Student: An aspartate sits on a helix of this target, with a proline beside it and a tyrosine one turn away. The protein is a putative gamma-glutamylcyclotransferase from Desulfobacterales, and the binder is a nanobody, numbered sequentially rather than by an antibody scheme.

The target is: MNIFAYGTLWIPDVMYAVTAREFRFKNAILRGYARFTVKGESYPGIIPVTDAVTEGIIYFDVDELSLERLDAFEGDLYQRKPVRVETKEREIQDAEAYVVKPKFRDHLSSSDWNMKEFDQKHLKAFLETYQGFQKNL

The starting nanobody is: QVQLQESGGGLVQPGGSLRLSCAASGFDISDYVLRWYRQAPGEEREFVAFILAYTGATNYADSVKGRFTISRDNGKNTLYLQMNSLKPEDTAVYFCVAQRPGYDDSWGQGTQVTVSS

Structure prediction before any mutation:
């Protein structure tokens, strides 16, 4: 199974911390979804929005055990849905993405989430906090 | 200009050791996943090892596990591969790669390692 990541899982160290596995990845875009920060949180969610584009990466060949760990990590806010993403080489790839459930749309802010800003300002603290609370996920 | 430059390859006898270096210029490796690959003549490129950017987690191909050690020195902007107990099967061109999401991949030119009597 391929996974399109657009938020904290976009960072390979986070993917590895959750799954204990490393996966090949490529830059990709997802059309028809917009990304917003979750209110009061440092991580984002996506919802369907006509003509919107969300940047991220596609992880290839994610195994079933890793998918179970990812589902537990993402929790109840999200549902994993089939999507089609476009790589830099213009290849269309089937994947799944974690999409905010319709009943939780009001948990999203109106602001986009910025990967480079997260990387620069929040990533180190996020990894330290997550590693300190790593338990059976 | 972003560049990776390998060094430390050469000819070595079976059972010997080499240390490969991969020096980066034009970017800071601190935020990159770093990898070694190798390619023998007429074969596809083979994964050797990786080291993650922030946690420093590593893993190796089964064929080199226990003999090779990947490391990084962010202060010197350099990736290393310590290769011990070398075998003729380790003969290949070795490449370093730097990957960061949202950025283009960077590849080195390769350095030849030859293990023979």

Tutor: All the structures and outcomes here come from computation, not experiment. Each trial makes replacements in the template, meaning the best nanobody so far.

Student: Should I expect arginine in place of Leu52, with serine in place of Tyr54, to boost binding?

Tutor: No, expect a steep decline. In the template's CDR2, Leu52 lies against target Asp13 and Tyr16, while Tyr54 meets target Ile11, Asp13 and Leu123 and hydrogen-bonds to Asp119. The variant cannot be placed reliably, so the loss of nonpolar surface is only a plausible cause.

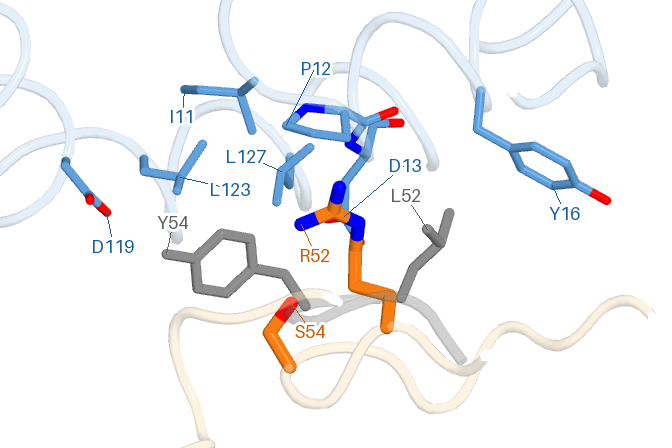
Arginine in place of Leu52 and serine in place of Tyr54, laid onto the template's pose, with old side chains gray, new ones orange, and target residues including Asp13, Tyr16 and Leu123 blue. Dashes in these pictures mark polar contacts in a single prediction; some don't hold up in repeat predictions, and the text doesn't count them.

Student: Is binding impaired by alanine in place of Gly102?

Tutor: Yes, it is predicted to be impaired. This CDR3 glycine makes a backbone hydrogen bond to target Asn27. A methyl group may be awkward in this arrangement of the loop, but there is no dependable pose to check.

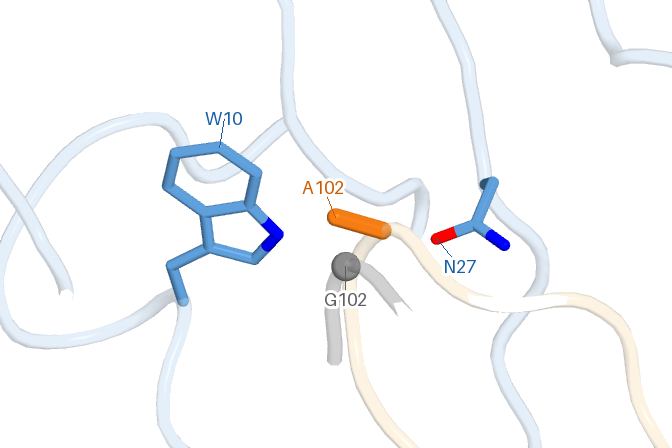
Alanine in place of Gly102, with target Trp10 and Asn27.

Student: Comment on whether glutamate in place of Asp31, with lysine in place of Arg100, favours or disfavours binding.

Tutor: The pair does neither in the predictions, so the template stays. Glutamate still puts a negative charge near target Asp119. Arg100 only grazes that aspartate, and lysine finds no lasting contact, so little changes.

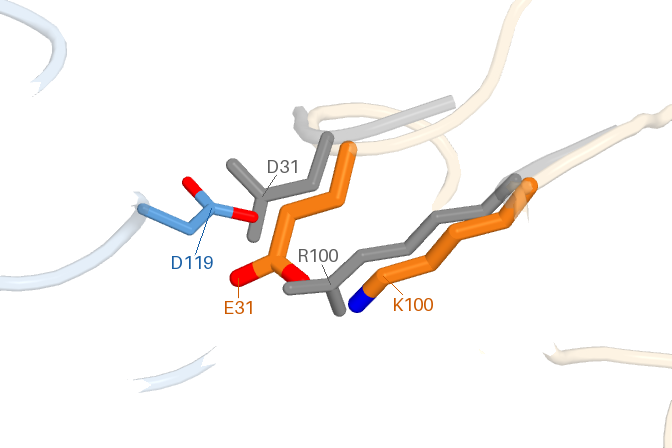
Glutamate in place of Asp31 and lysine in place of Arg100, with target Asp119.

Student: Should I expect a boost from aspartate in place of Ala57?

Tutor: No, expect essentially no change. Either side chain rests against target Tyr16, which suggests this spot tolerates a small charged group. The template keeps alanine.

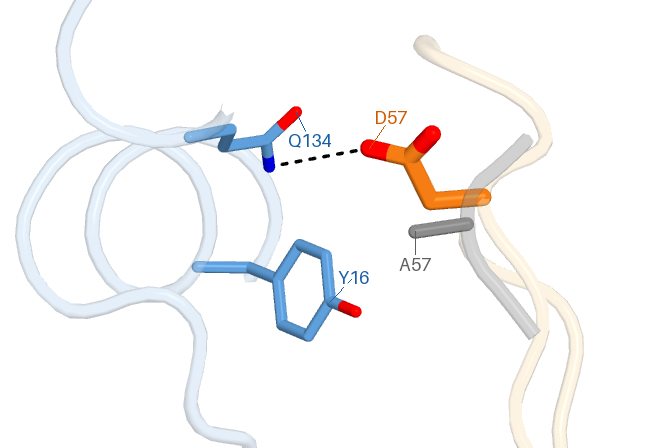
Aspartate in place of Ala57, with target Tyr16 and Gln134.

Student: Is binding impaired by phenylalanine in place of Gln99?

Tutor: Not at all; predicted binding is greatly enhanced. Glutamine lies against target Phe25, whereas the new ring also reaches Pro12 and Ile57, a nonpolar patch that probably suits it better than an amide.

The pose shifts too. Binder Arg35 trades its salt bridge with target Glu22 for contact with Phe25, binder Phe47 meets target Arg24, and binder Ala53 gains a backbone hydrogen bond to target Asp13. Binder Tyr54 and Pro101 leave target Ile11 and Pro12, respectively. This becomes the template.

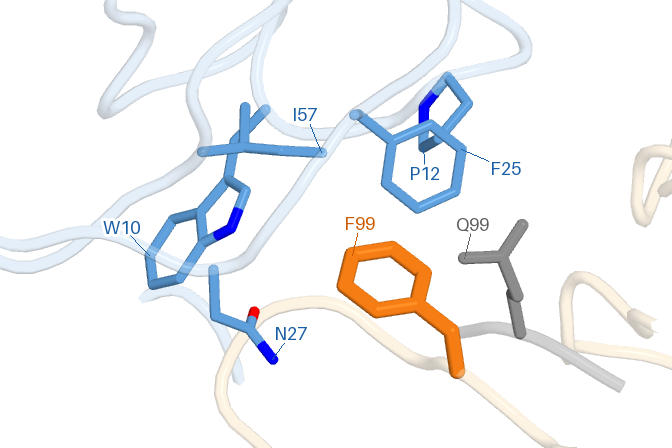
Phenylalanine in place of Gln99, with target Pro12, Phe25 and Ile57.

Student: Does glycine in place of Leu52, with aspartate in place of Phe99, favour or disfavour binding?

Tutor: It strongly disfavours modelled binding. Leu52 now covers target Pro12, Asp13 and Tyr16, and glycine has no side chain to do so. Aspartate would bring a charge to the nonpolar patch under binder Phe99. Either could be responsible, and no trustworthy pose emerges.

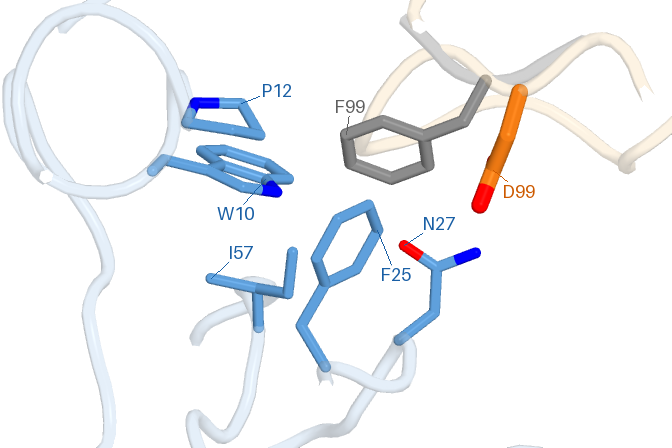
Aspartate in place of Phe99, with target Pro12, Phe25 and Ile57.

Student: Should I expect tyrosine in place of Leu52, with valine in place of Thr55, to boost binding?

Tutor: No, expect a large decline. Tyrosine keeps leucine's target neighbours, and valine keeps the backbone hydrogen bond to target Asp13. Lacking a hydroxyl, however, valine loses threonine's side-chain bond to that aspartate. This may leave the carboxylate short of a partner, though tyrosine's bulk could also contribute.

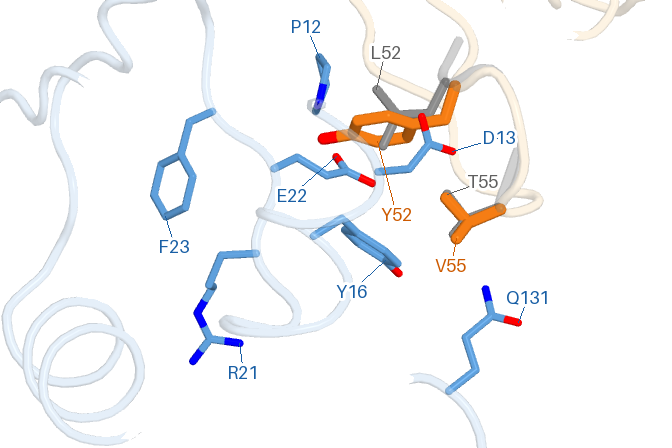
Tyrosine in place of Leu52 and valine in place of Thr55, with target Pro12, Asp13 and Tyr16.

Student: Is binding impaired by arginine in place of Leu52, with asparagine in place of Phe99?

Tutor: Yes, severely, according to the prediction. Two hydrophobic side chains that share target Pro12 become charged or polar. The variant's placement is uncertain, but I infer that it covers this surface poorly.

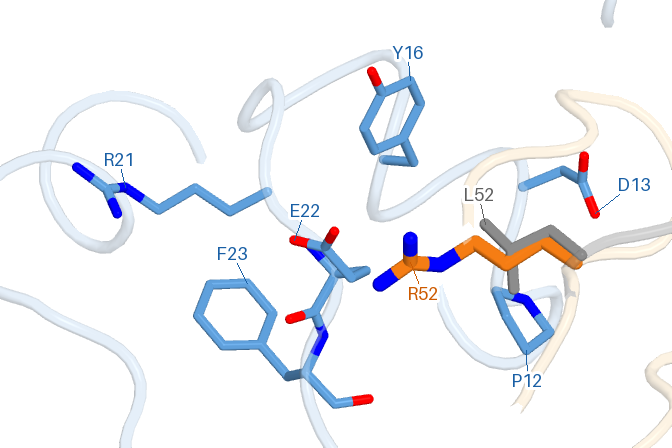
Arginine in place of Leu52, laid onto the template's pose, with target Pro12, Asp13 and Tyr16.

Student: Comment on glycine in place of Phe99 together with alanine in place of Asp104.

Tutor: That disfavours predicted binding. The ring's contacts with target Pro12, Phe25 and Ile57 vanish, as does the salt bridge from Asp104 to target Lys88. Binder Arg35 also comes away from target Phe25. The trial cannot separate these losses.

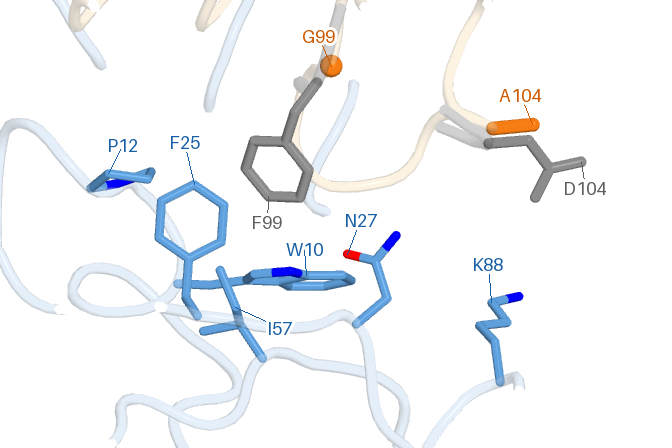
Glycine in place of Phe99 and alanine in place of Asp104, with target Pro12, Phe25, Ile57 and Lys88.

Student: Should I expect a boost from asparagine in place of Asp105?

Tutor: No, expect a decline. Both residues merely brush target Asn27, and binder Tyr103 even gains a hydrogen bond to target Gln120. The contacts don't explain this result.

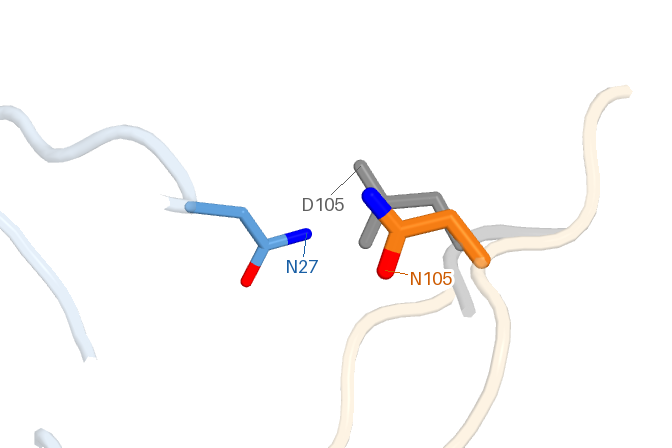
Asparagine in place of Asp105, with target Asn27.

Student: Is binding impaired by glycine in place of Ala53?

Tutor: Yes, computed binding is greatly impaired. The backbone hydrogen bond to target Asp13 gives way to a faint contact. Glycine has the same backbone atoms but more freedom, so alanine's methyl may help hold CDR2 in the shape that bond requires.

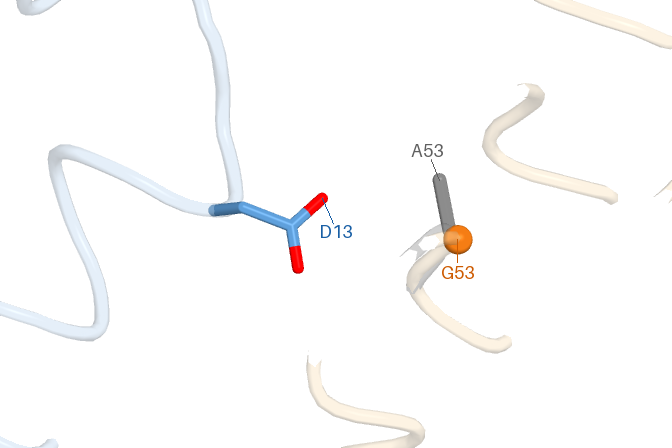
Glycine in place of Ala53, with target Asp13.

Student: Does isoleucine in place of Thr58, with alanine in place of Gly102, favour or disfavour binding?

Tutor: It favours predicted binding, and both replacements enter the template. Position 58 only skims target Glu22 either way. Gly102 has just glancing contacts here, whereas alanine settles against target Trp10 and Met115, nonpolar partners suited to a methyl.

Alanine alone fares worse in the starting design, where Gly102 bonds to target Asn27. The shifted pose may account for the difference, but a contribution from binder Ile58 cannot be excluded.

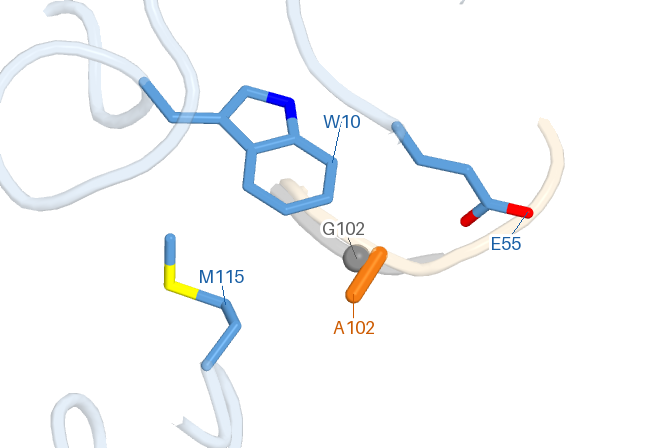
Alanine in place of Gly102, with target Trp10, Glu55 and Met115.

Student: Should I expect alanine in place of Gly56, with glycine in place of Tyr103, to boost binding?

Tutor: No, expect a sharp decline. Position 56 remains marginal to target Asp13, but removing the tyrosine ring ends its contact with target Lys116. Hydrogen bonds also disappear between binder Asn59 and the backbone of target Glu22, and between binder Asp105 and target Asn27. Adding or removing a glycine can reshape a loop, so either replacement may matter.

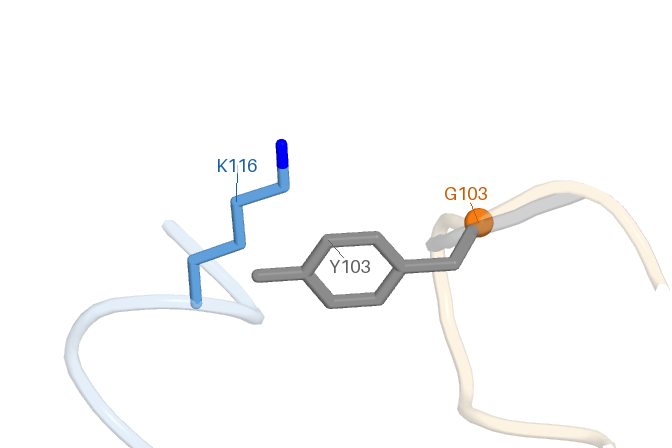
Glycine in place of Tyr103, with target Lys116.

Student: Is binding impaired by arginine in place of Asp31, with leucine in place of Arg35?

Tutor: Not at all; it is predicted to be enhanced, and the template takes both. Asp31 has no stable partner, whereas arginine forms a salt bridge with target Asp119 and a hydrogen bond to its backbone. Leucine makes less contact with target Phe25 than Arg35 does, and binder Tyr103 gains a hydrogen bond to target Gln120. Complementary charge is an appealing explanation, though the arginine is not tested alone.

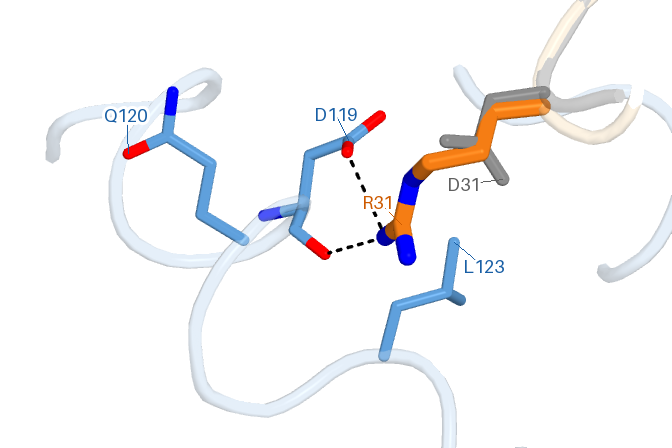
Arginine in place of Asp31, with target Asp119, Gln120 and Leu123.

Student: Comment on whether leucine in place of Phe50, with asparagine in place of Tyr54, favours or disfavours binding.

Tutor: It heavily disfavours modelled binding. Phe50 spans target Glu22, Phe23 and Phe25, while leucine scarcely reaches Phe25. Asparagine adds a hydrogen bond to target Asp13 but gives up Leu123, and binder Arg31 loses its bond to the backbone of target Asp119. The new polar contact apparently cannot make up for the missing rings.

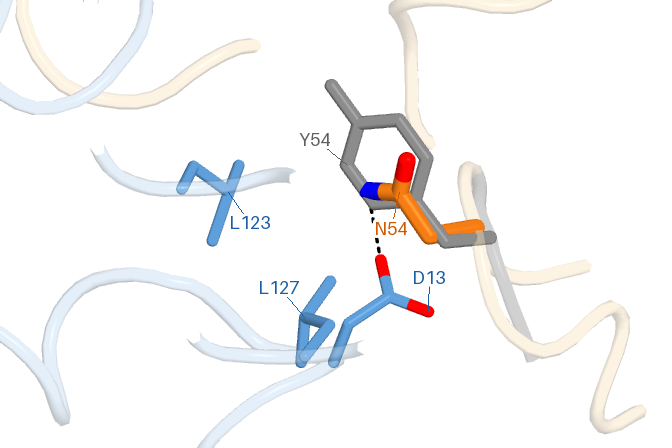
Asparagine in place of Tyr54, with target Asp13, Leu123 and Leu127.

Student: Which design is best overall?

Tutor: The template carrying Arg31, Leu35, Ile58, Phe99 and Ala102. It is predicted to bind far better than the start, and its interface is modelled with confidence.

Its sequence is: QVQLQESGGGLVQPGGSLRLSCAASGFDISRYVLLWYRQAPGEEREFVAFILAYTGAINYADSVKGRFTISRDNGKNTLYLQMNSLKPEDTAVYFCVAFRPAYDDSWGQGTQVTVSS

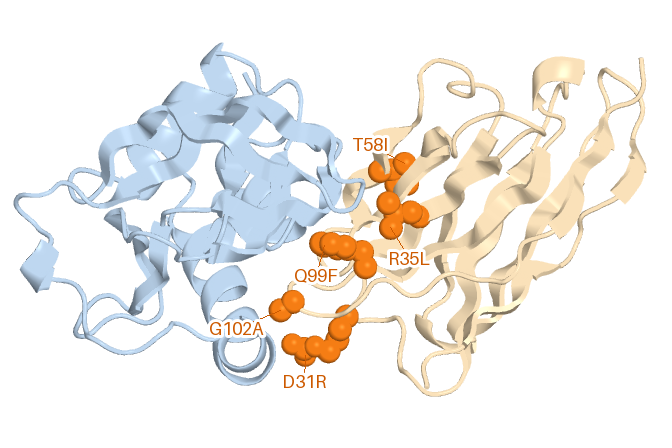
The final complex, with the target pale blue, the binder pale orange, and side chains that differ from the start as orange spheres.

Student: What does this target want from a binder?

Tutor: Most clearly, the predictions favour an aromatic ring at binder position 99, against target Pro12, Phe25 and Ile57. They also favour a CDR2 that holds target Asp13 through the backbones of Ala53, Tyr54 and Thr55 and the threonine's hydroxyl.

Paired replacements give less direct support for binder rings at 50, 54 and 103, leucine at 52, a positive side chain at 31 facing target Asp119, and, in the shifted pose, alanine at 102 against target Trp10 and Met115.

In the binder, the predictions argue against glycine at 53, asparagine at 105, and trading the central hydrophobic side chains for tiny, polar or charged ones.